The starting design was a 120-residue nanobody modelled against an anti-sigma factor antagonist from Micromonospora. All structures and binding changes described here were computed, not measured in the lab.

Target sequence: MSVVGARFVVMGQREDRFHVEISVDDHVVDVRATGEVDIATVAAFRSALWSAPARPVLRLDLSGVRVLSAAGVRALVAAHLRIRARGGELVLLRPDPVVVRVLRATGLHRVIPIVDPCADRELVAC

Starting nanobody: QVQLQESGGGLVQAGGSLRLSCAASGSISNIVITDWDRQAPGKQRELVATISHLGIIDYADSVKGRFTISRDNAKNTVYLQMNSLKPEDTAVYYCNAPKLIGDDGEETYWGQGTQVTVSS

Structure prediction before any mutation:
């Protein structure tokens, strides 16, 4: 019997501008970010990513992120490098088209995998 | 700028308990996680337990159910309660903490370690 990992929903500081939910499983950590990632909120964004336990995959759901500033891009690079140093892989889920444009303009789309599960023809639950 | 001080190690019989403390002082803002690692003679250092300022906790499989990590924010101290100790738990235990610097940097601080010896 495989051991089922513990799941947490951790509510960081709640502000109108930014919040995060974290769920931990044996092989995956899911982080869902919502709101704006800019100079005023990047500390909370980084704290959430750094708080995630090491797992083979960290899936960062960006579907609720409306703004990703230069500070947010730098935080993503730092998180990517840290996660790889710990033996894991960062994967970005469902970034809004505005965020995709930023990721493409900075070249991060070539470095960090971007996945949209809802676009899968096999219709896995969204 | 950050000082981490471990205490609580010692010699204990198998099946016994110890509580380790990691007290943080200095410029401790933006420390977002604290880890306990251990290094046994002839072995690589391994992560034992982690606690974040958000309350997220993780354990190595080898200590789950026996060890409990906790934090007292008023004292800036992280604890590792070690129960049902086994000779395999013999090691030097280190606490460490990354401090977030600026938008994208970090510095990791380590304590000097505390010896735990579990005799059969």
């Amino acid at each position: 019997m495989s051991v089922v990992g513990a799941r947490f929903v951790v509510m960081g500081q709640r502000e109108d501008r930014f919040h995060v939910e974290i769920s931990v499983d044996d092989h995956v950590v899911d982080v869902r970010a919502t709101g704006e990632v800019d100079i005023a909120t990047v500390a909370a964004f980084r704290s959430a990513l750094w708080s995630a336990p090491a797992r083979p995959v960290l899936r960062l759901d960006l579907s609720g992120v409306r703004v990703l500033s230069a500070a947010g891009v730098r935080a993503l690079v730092a998180a990517h490098l840290r996660i790889r140093a710990r033996g894991g892989e960062l994967v970005l889920l469902r970034p809004d088209p505005v965020v995709v444009r930023v990721l493409r303009a900075t070249g991060l789309h070539r470095v960090i995998p971007i996945v949209d599960p809802c676009a899968d023809r096999e219709l896995v639950a969204c | 700028q950050v000082q981490l001080q471990e205490s609580g190690g010692g010699l204990v019989q198998a099946g016994g308990s110890l509580r380790l403390s990691c007290a943080a002082s200095g410029s401790i803002s933006n420390i977002v996680i604290t880890d306990w690692d251990r290094q046994a003679p002839g072995k690589q250092r391994e992560l034992v337990a982690t606690i974040s300022h958000l309350g997220i906790i993780d354990y190595a499989d080898s200590v789950k159910g026996r060890f409990t990590i906790s934090r007292d924010n008023a004292k800036n101290t992280v604890y590792l309660q070690m129960n049902s100790l086994k000779p395999e738990d013999t090691a030097v235990y280190y606490c460490n903490a990354p401090k977030l610097i600026g938008d994208d940097g970090e510095e990791t601080y380590w304590g000097q370690g505390t010896q735990v010896t579990v005799s059969s």

The nanobody sat across the target helix bearing Arg46, Ser47, Trp50 and Ser51. In CDR1, Val32 rested on target Ser47. In CDR2, Leu54 and Ile56 covered a patch around target Val10, Ile22 and Ser51, while Asp58 formed a salt bridge with target Arg55.

In CDR3, Leu100 lay against target Arg46 and Trp50, and the backbones of Gly102 and Gly105 hydrogen-bonded to that arginine. Asp103 paired with target Arg74, and Glu106 hydrogen-bonded to target Trp50.

## Variant 1

For the I33E, I57L and L100K variant, predicted affinity declined sharply, and no reliable pose emerged. Ile33 had grazed target Trp50, Ser51 and Arg82, while Ile57 had no steady partner. Replacing Leu100 with lysine may have brought a positive charge too near target Arg46, but that substitution was not isolated.

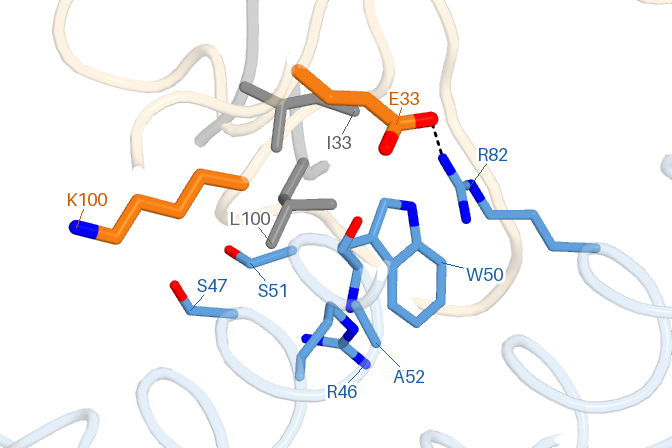
L100K and I33E near target Arg46, Trp50 and Arg82, with old side chains gray, new ones orange and target residues blue. Each close-up shows one of several predicted models, with close polar atoms joined by dashes; the description keeps to bonds found in a majority of the models.

## Variant 2

My read on the prediction for V32G, I33M and D104Y was a large loss in affinity. The nanobody could no longer be placed with confidence. Glycine removed the side chain resting on target Ser47, and tyrosine replaced an acid beside target Arg74. Either could have mattered, as could the methionine.

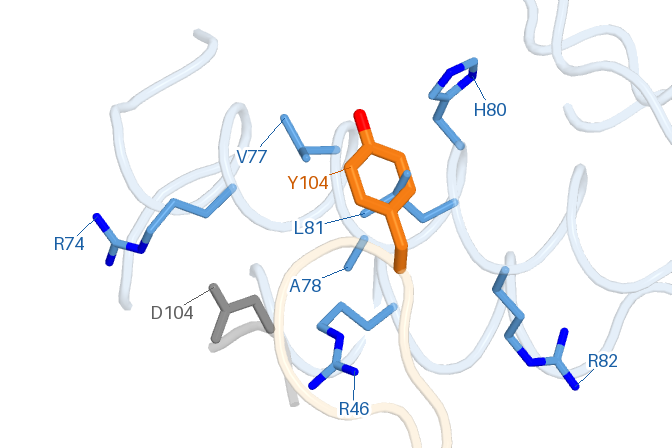
D104Y laid onto the earlier pose, near target Arg46, Arg74 and Ala78.

## Variant 3

Grafting S52A, L54V, I56L and I57L onto the baseline loosened its modelled grip. The pose changed: positions 54 and 56 left the patch around target Val10 and met target Ala105 and Val102, respectively. That such conservative substitutions together moved the nanobody suggested that CDR2 needed a particular shape as well as hydrophobicity.

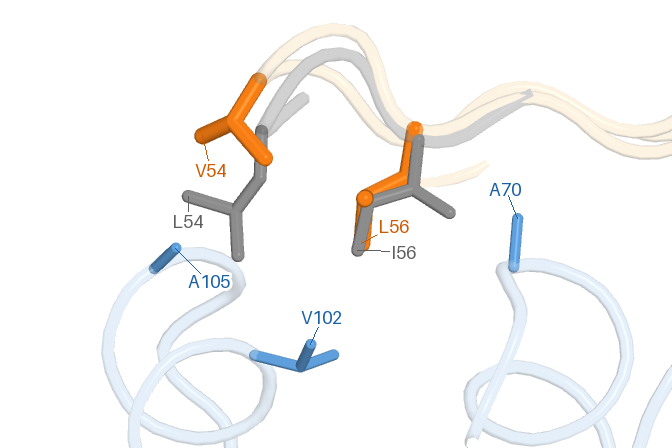
I56L and L54V near target Val102 and Ala105, with the old binder laid onto the new pose.

## Variant 4

D103V, applied to the starting design, yielded a tighter predicted binder. Aspartate had touched target Ala71 and paired with target Arg74. Valine lay against both and also reached target Val42, while the binder's Asp104 took over the salt bridge. The loop apparently gained nonpolar contact without sacrificing charge pairing. This variant became the baseline.

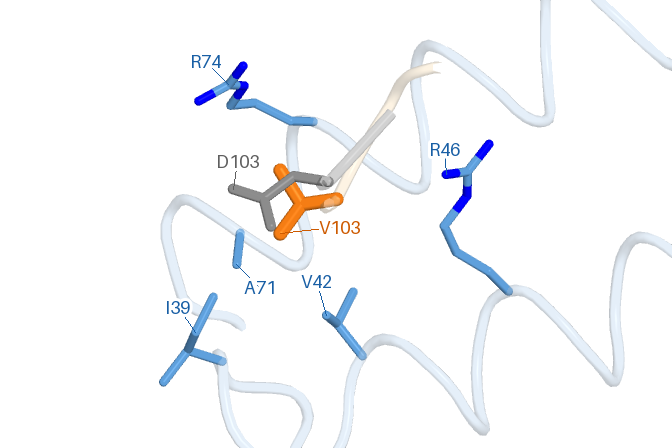
D103V among target Val42, Ala71 and Arg74.

## Variant 5

Relative to the baseline, T34M, V103A and G105D seemed to strongly disfavor complex formation in the model. No dependable pose remained. Thr34 had made no steady contact. Alanine shortened the side chain that reached target Val42, and aspartate may have distorted the backbone through which Gly105 held target Arg46.

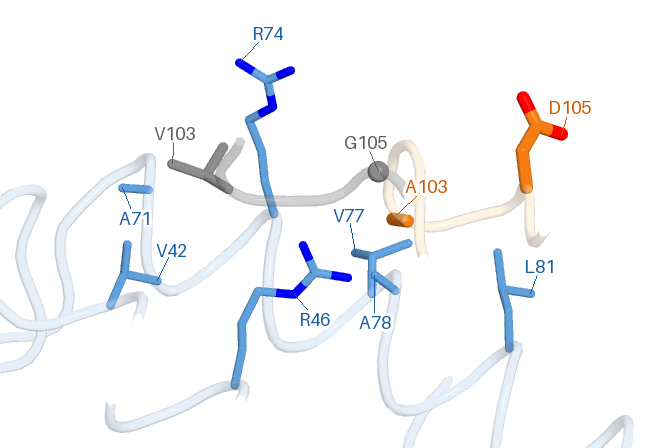
V103A and G105D laid onto the earlier pose, near target Val42, Arg46 and Arg74.

## Variant 6

The affinity prediction for I56M, I57V, D58N and G105E was a steep decline from the baseline. With the pose uncertain, the cause could only be inferred. The variant altered the branched side chain against target Phe8 and Ile22, neutralized the partner of target Arg55, and replaced a glycine bonded to target Arg46.

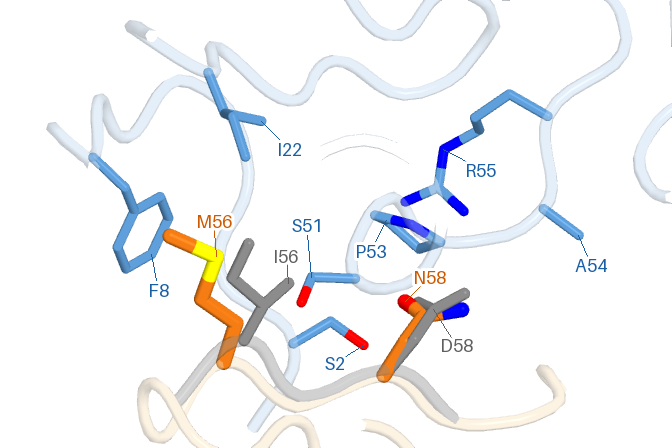
I56M and D58N laid onto the earlier pose, near target Phe8, Ile22 and Arg55.

## Variant 7

For the H53D variant, computed affinity fell sharply. His53 had no steady contact, and aspartate only brushed target Ser47 and Ser51. The contacts did not explain so large a loss.

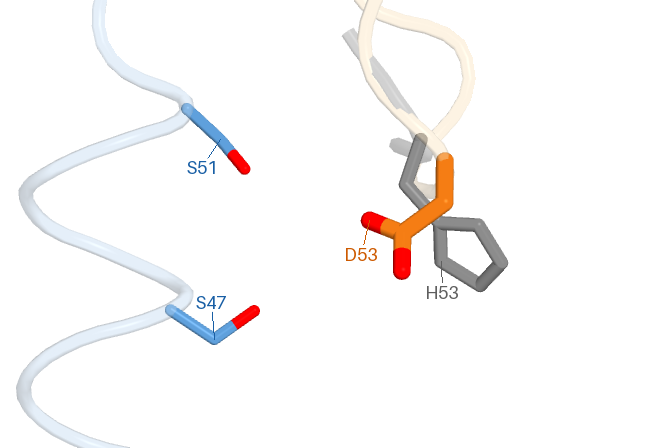
H53D beside target Ser47 and Ser51.

## Variant 8

I read the prediction for I33T, H53D and G55P as a gain in affinity. Thr33 only skimmed target Trp50 and Ser51, and neither Asp53 nor Pro55 held a steady contact. Elsewhere, Val32 gained target Ser51 and Leu54 gained target Phe8, while Val103 lost target Ala71 but made a backbone hydrogen bond to target Arg46.

Since H53D alone had fared badly, its effect evidently depended on the accompanying substitutions, perhaps through loop shape. All three were carried forward.

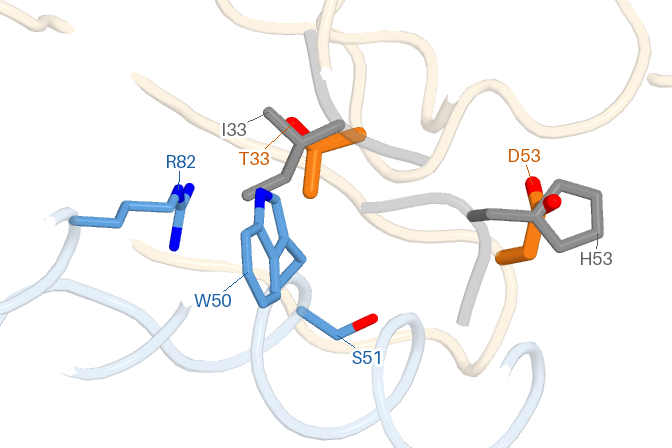
I33T and H53D with target Trp50, Ser51 and Arg82.

## Variant 9

Introducing T33A, P55G and V103A into the baseline greatly loosened its predicted grip. Ala103 kept the backbone bond to target Arg46 but fell short of target Val42, and the recently gained contacts of Val32 and Leu54 disappeared. A new hydrogen bond from Ser52 to target Ser51 and contact between Pro98 and target Trp50 apparently did not compensate.

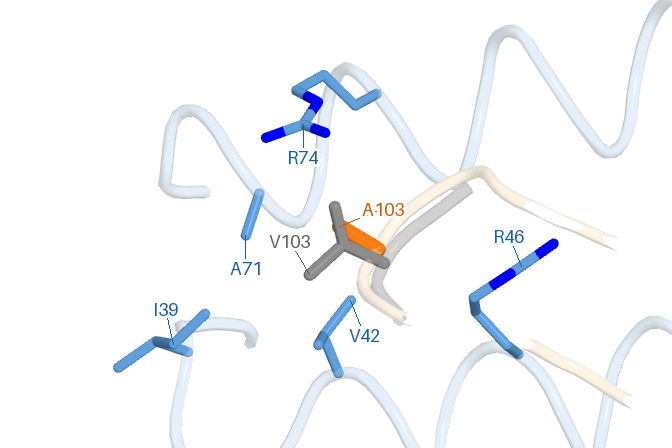
V103A among target Val42, Arg46, Ala71 and Arg74.

## Variant 10

T33N, I57K and L100M together yielded a binder expected to hold more tightly. Where threonine had made only glancing contact, Asn33 hydrogen-bonded to the backbone of target Trp50. Met100 kept leucine's partners, and Lys57 had none. Glu106 gained a salt bridge with target Arg82, while Val103 lost its backbone bond. No single substitution could be credited, and all three entered the baseline.

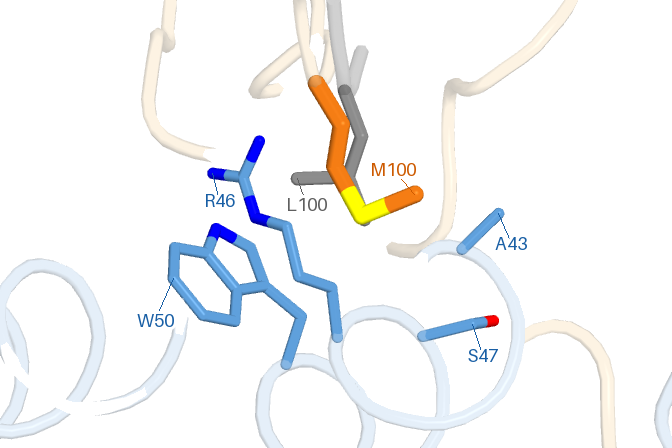
L100M against target Arg46 and Trp50.

## Variant 11

Compared with the baseline, I56F, D58K and M100Y were predicted to strongly disfavor binding. The model found no convincing placement. Lysine reversed the charge facing target Arg55, probably turning attraction into repulsion, and the two aromatic rings may have crowded sites that had accommodated slimmer side chains.

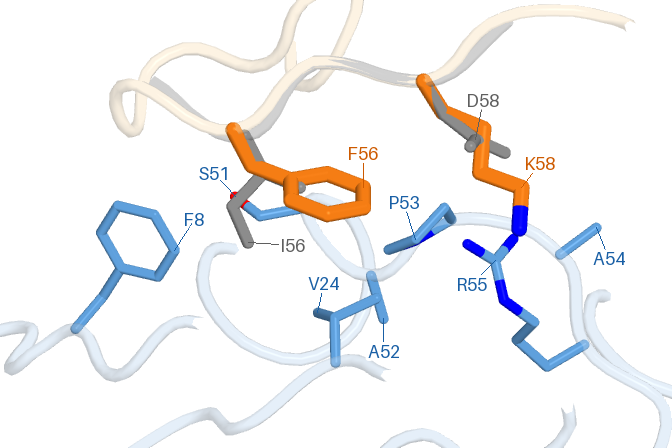
I56F and D58K laid onto the earlier pose, near target Phe8, Pro53 and Arg55.

## Variant 12

The affinity prediction for E106D was a large drop from the baseline. Glu106 had reached both target Trp50 and target Arg82, and with aspartate the pose became unreliable. Because aspartate keeps the charge but is one methylene shorter, reach was probably what mattered.

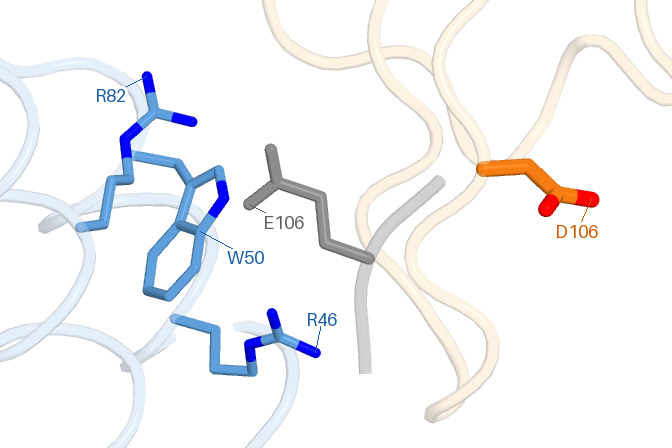
E106D laid onto the earlier pose, near target Trp50 and Arg82.

## Variant 13

For the N33P, M100L, V103D and E106P variant, modelled affinity declined steeply, leaving no trustworthy pose. Leu100 and Asp103 had both been accommodated in the starting design, so suspicion fell on the prolines. They removed side chains that hydrogen-bonded to target Trp50 and may also have strained their loops.

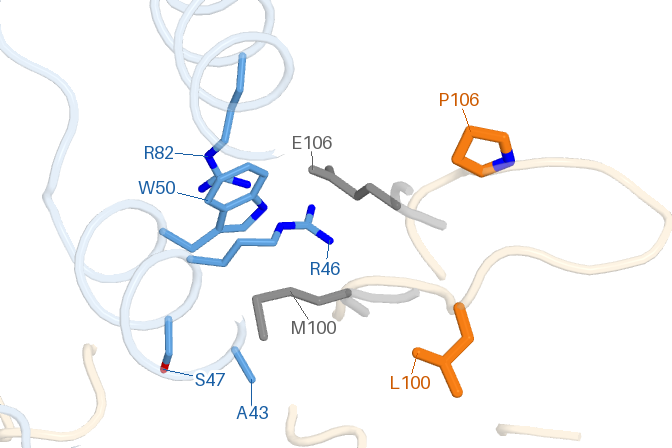
M100L and E106P laid onto the earlier pose, near target Arg46, Trp50 and Arg82.

## Variant 14

My read on N33T was no real difference in predicted affinity. Threonine gave up the hydrogen bond to the backbone of target Trp50 and only grazed the surface, suggesting that this bond had added little. The baseline kept Asn33.

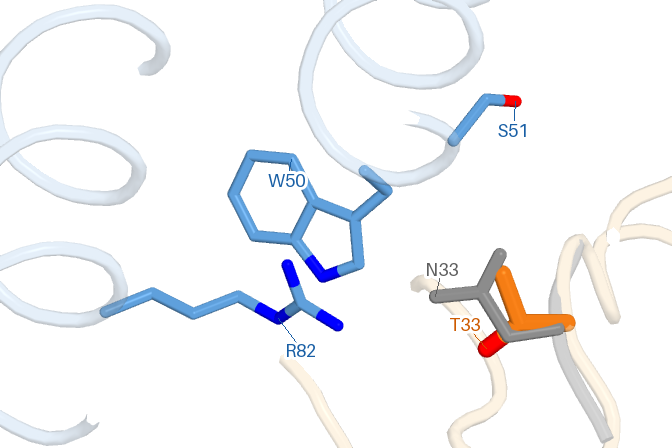
N33T near target Trp50, Ser51 and Arg82.

## Variant 15

Grafting N33T, P55N, P98S and M100L onto the baseline improved its computed grip. The substituted residues added no direct contacts: Thr33 and Asn55 were marginal, Ser98 lost proline's faint contact with target Arg82, and Leu100 kept methionine's partners.

However, hydrogen bonds appeared from Ser52 to target Ser51, from Asp53 to target Ser47, and from the Val103 backbone to target Arg46, while Val32 and Ile56 lost some packing. Removing two prolines may have let the loops settle differently. All four substitutions were kept.

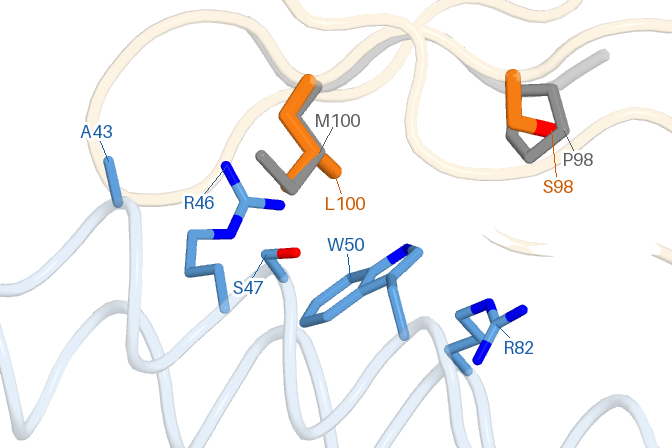
M100L and P98S near target Arg46, Trp50 and Arg82.

## Variant 16

S52N, applied to this baseline, yielded a much looser predicted binder. Asparagine still lay against target Ser51, but its hydrogen bond now went to that residue's backbone. Ile56 regained target Pro53 and Glu106 paired with target Arg82, so the contacts offered no clear explanation. The larger side chain may have fitted poorly.

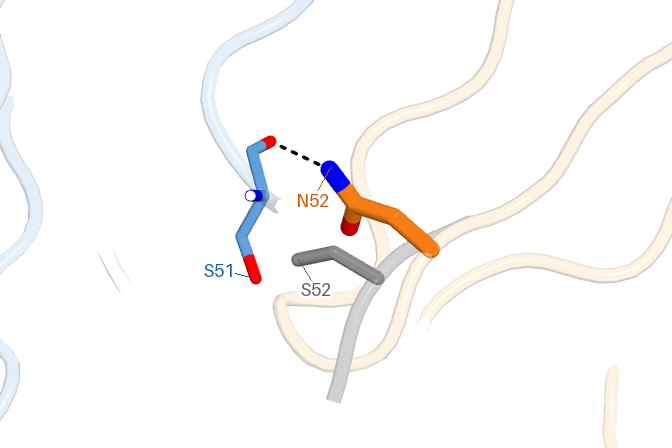
S52N beside target Ser51.

## Variant 17

Relative to the baseline, D53T, I56W, V103E and G105E strongly disfavored the modelled complex, and no credible pose was found. Possible causes included disturbed hydrogen bonds to target Ser47 and Ser51, excess bulk against target Phe8 and Ile22, a charge beside target Val42, and loss of a flexible glycine at target Arg46.

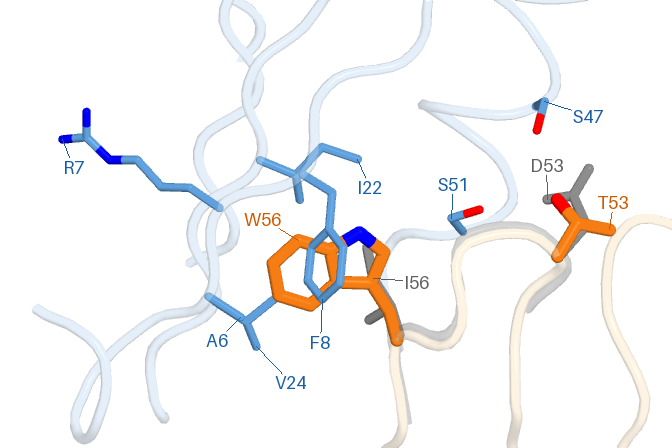
I56W and D53T laid onto the earlier pose, near target Phe8, Ile22, Ser47 and Ser51.

## The resulting design

Variant 15 was the best design, predicted to bind far better than the start and with a confidently modelled interface. Its net substitutions were I33T, H53D, G55N, I57K, P98S and D103V.

Final nanobody: QVQLQESGGGLVQAGGSLRLSCAASGSISNIVTTDWDRQAPGKQRELVATISDLNIKDYADSVKGRFTISRDNAKNTVYLQMNSLKPEDTAVYYCNASKLIGVDGEETYWGQGTQVTVSS

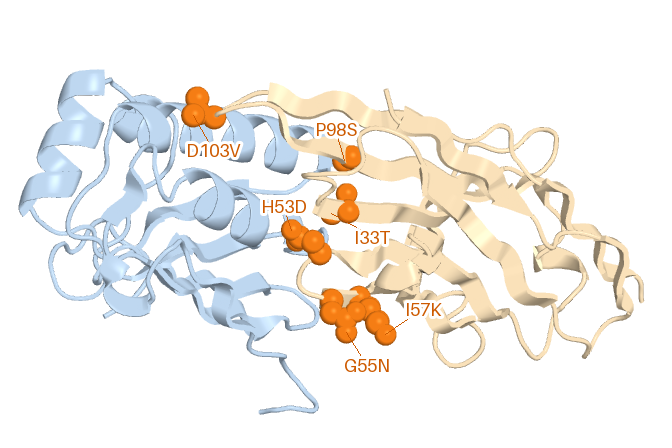
The final complex, with the target pale blue, the binder pale orange and side chains that differ from the start as orange spheres.

In CDR3, the predictions favored valine at 103 against target Val42, Ala71 and Arg74, the only gain traced to a single substitution. The better designs kept Asp104 beside target Arg74, glycines at 102 and 105 offering their backbones to target Arg46, and leucine or methionine at 100. Position 106, facing target Trp50, appeared to need the length of glutamate.

In CDR2, they favored a small serine at 52, Leu54 and Ile56 over target Phe8, Val10 and Ile22, and an acid at 58 opposite target Arg55. Asp53 suited target Ser47 and Ser51 only in some sequence contexts. Val32 supplied the steady CDR1 contact, whereas positions 33, 55 and 57 each accepted more than one residue.

The predictions argued most directly against asparagine at 52, aspartate at 106 and H53D on its own. Aromatics at 56 or 100, lysine at 58 or 100, alanine at 103 and acids at 105 also looked worth avoiding, although each appeared only alongside other substitutions.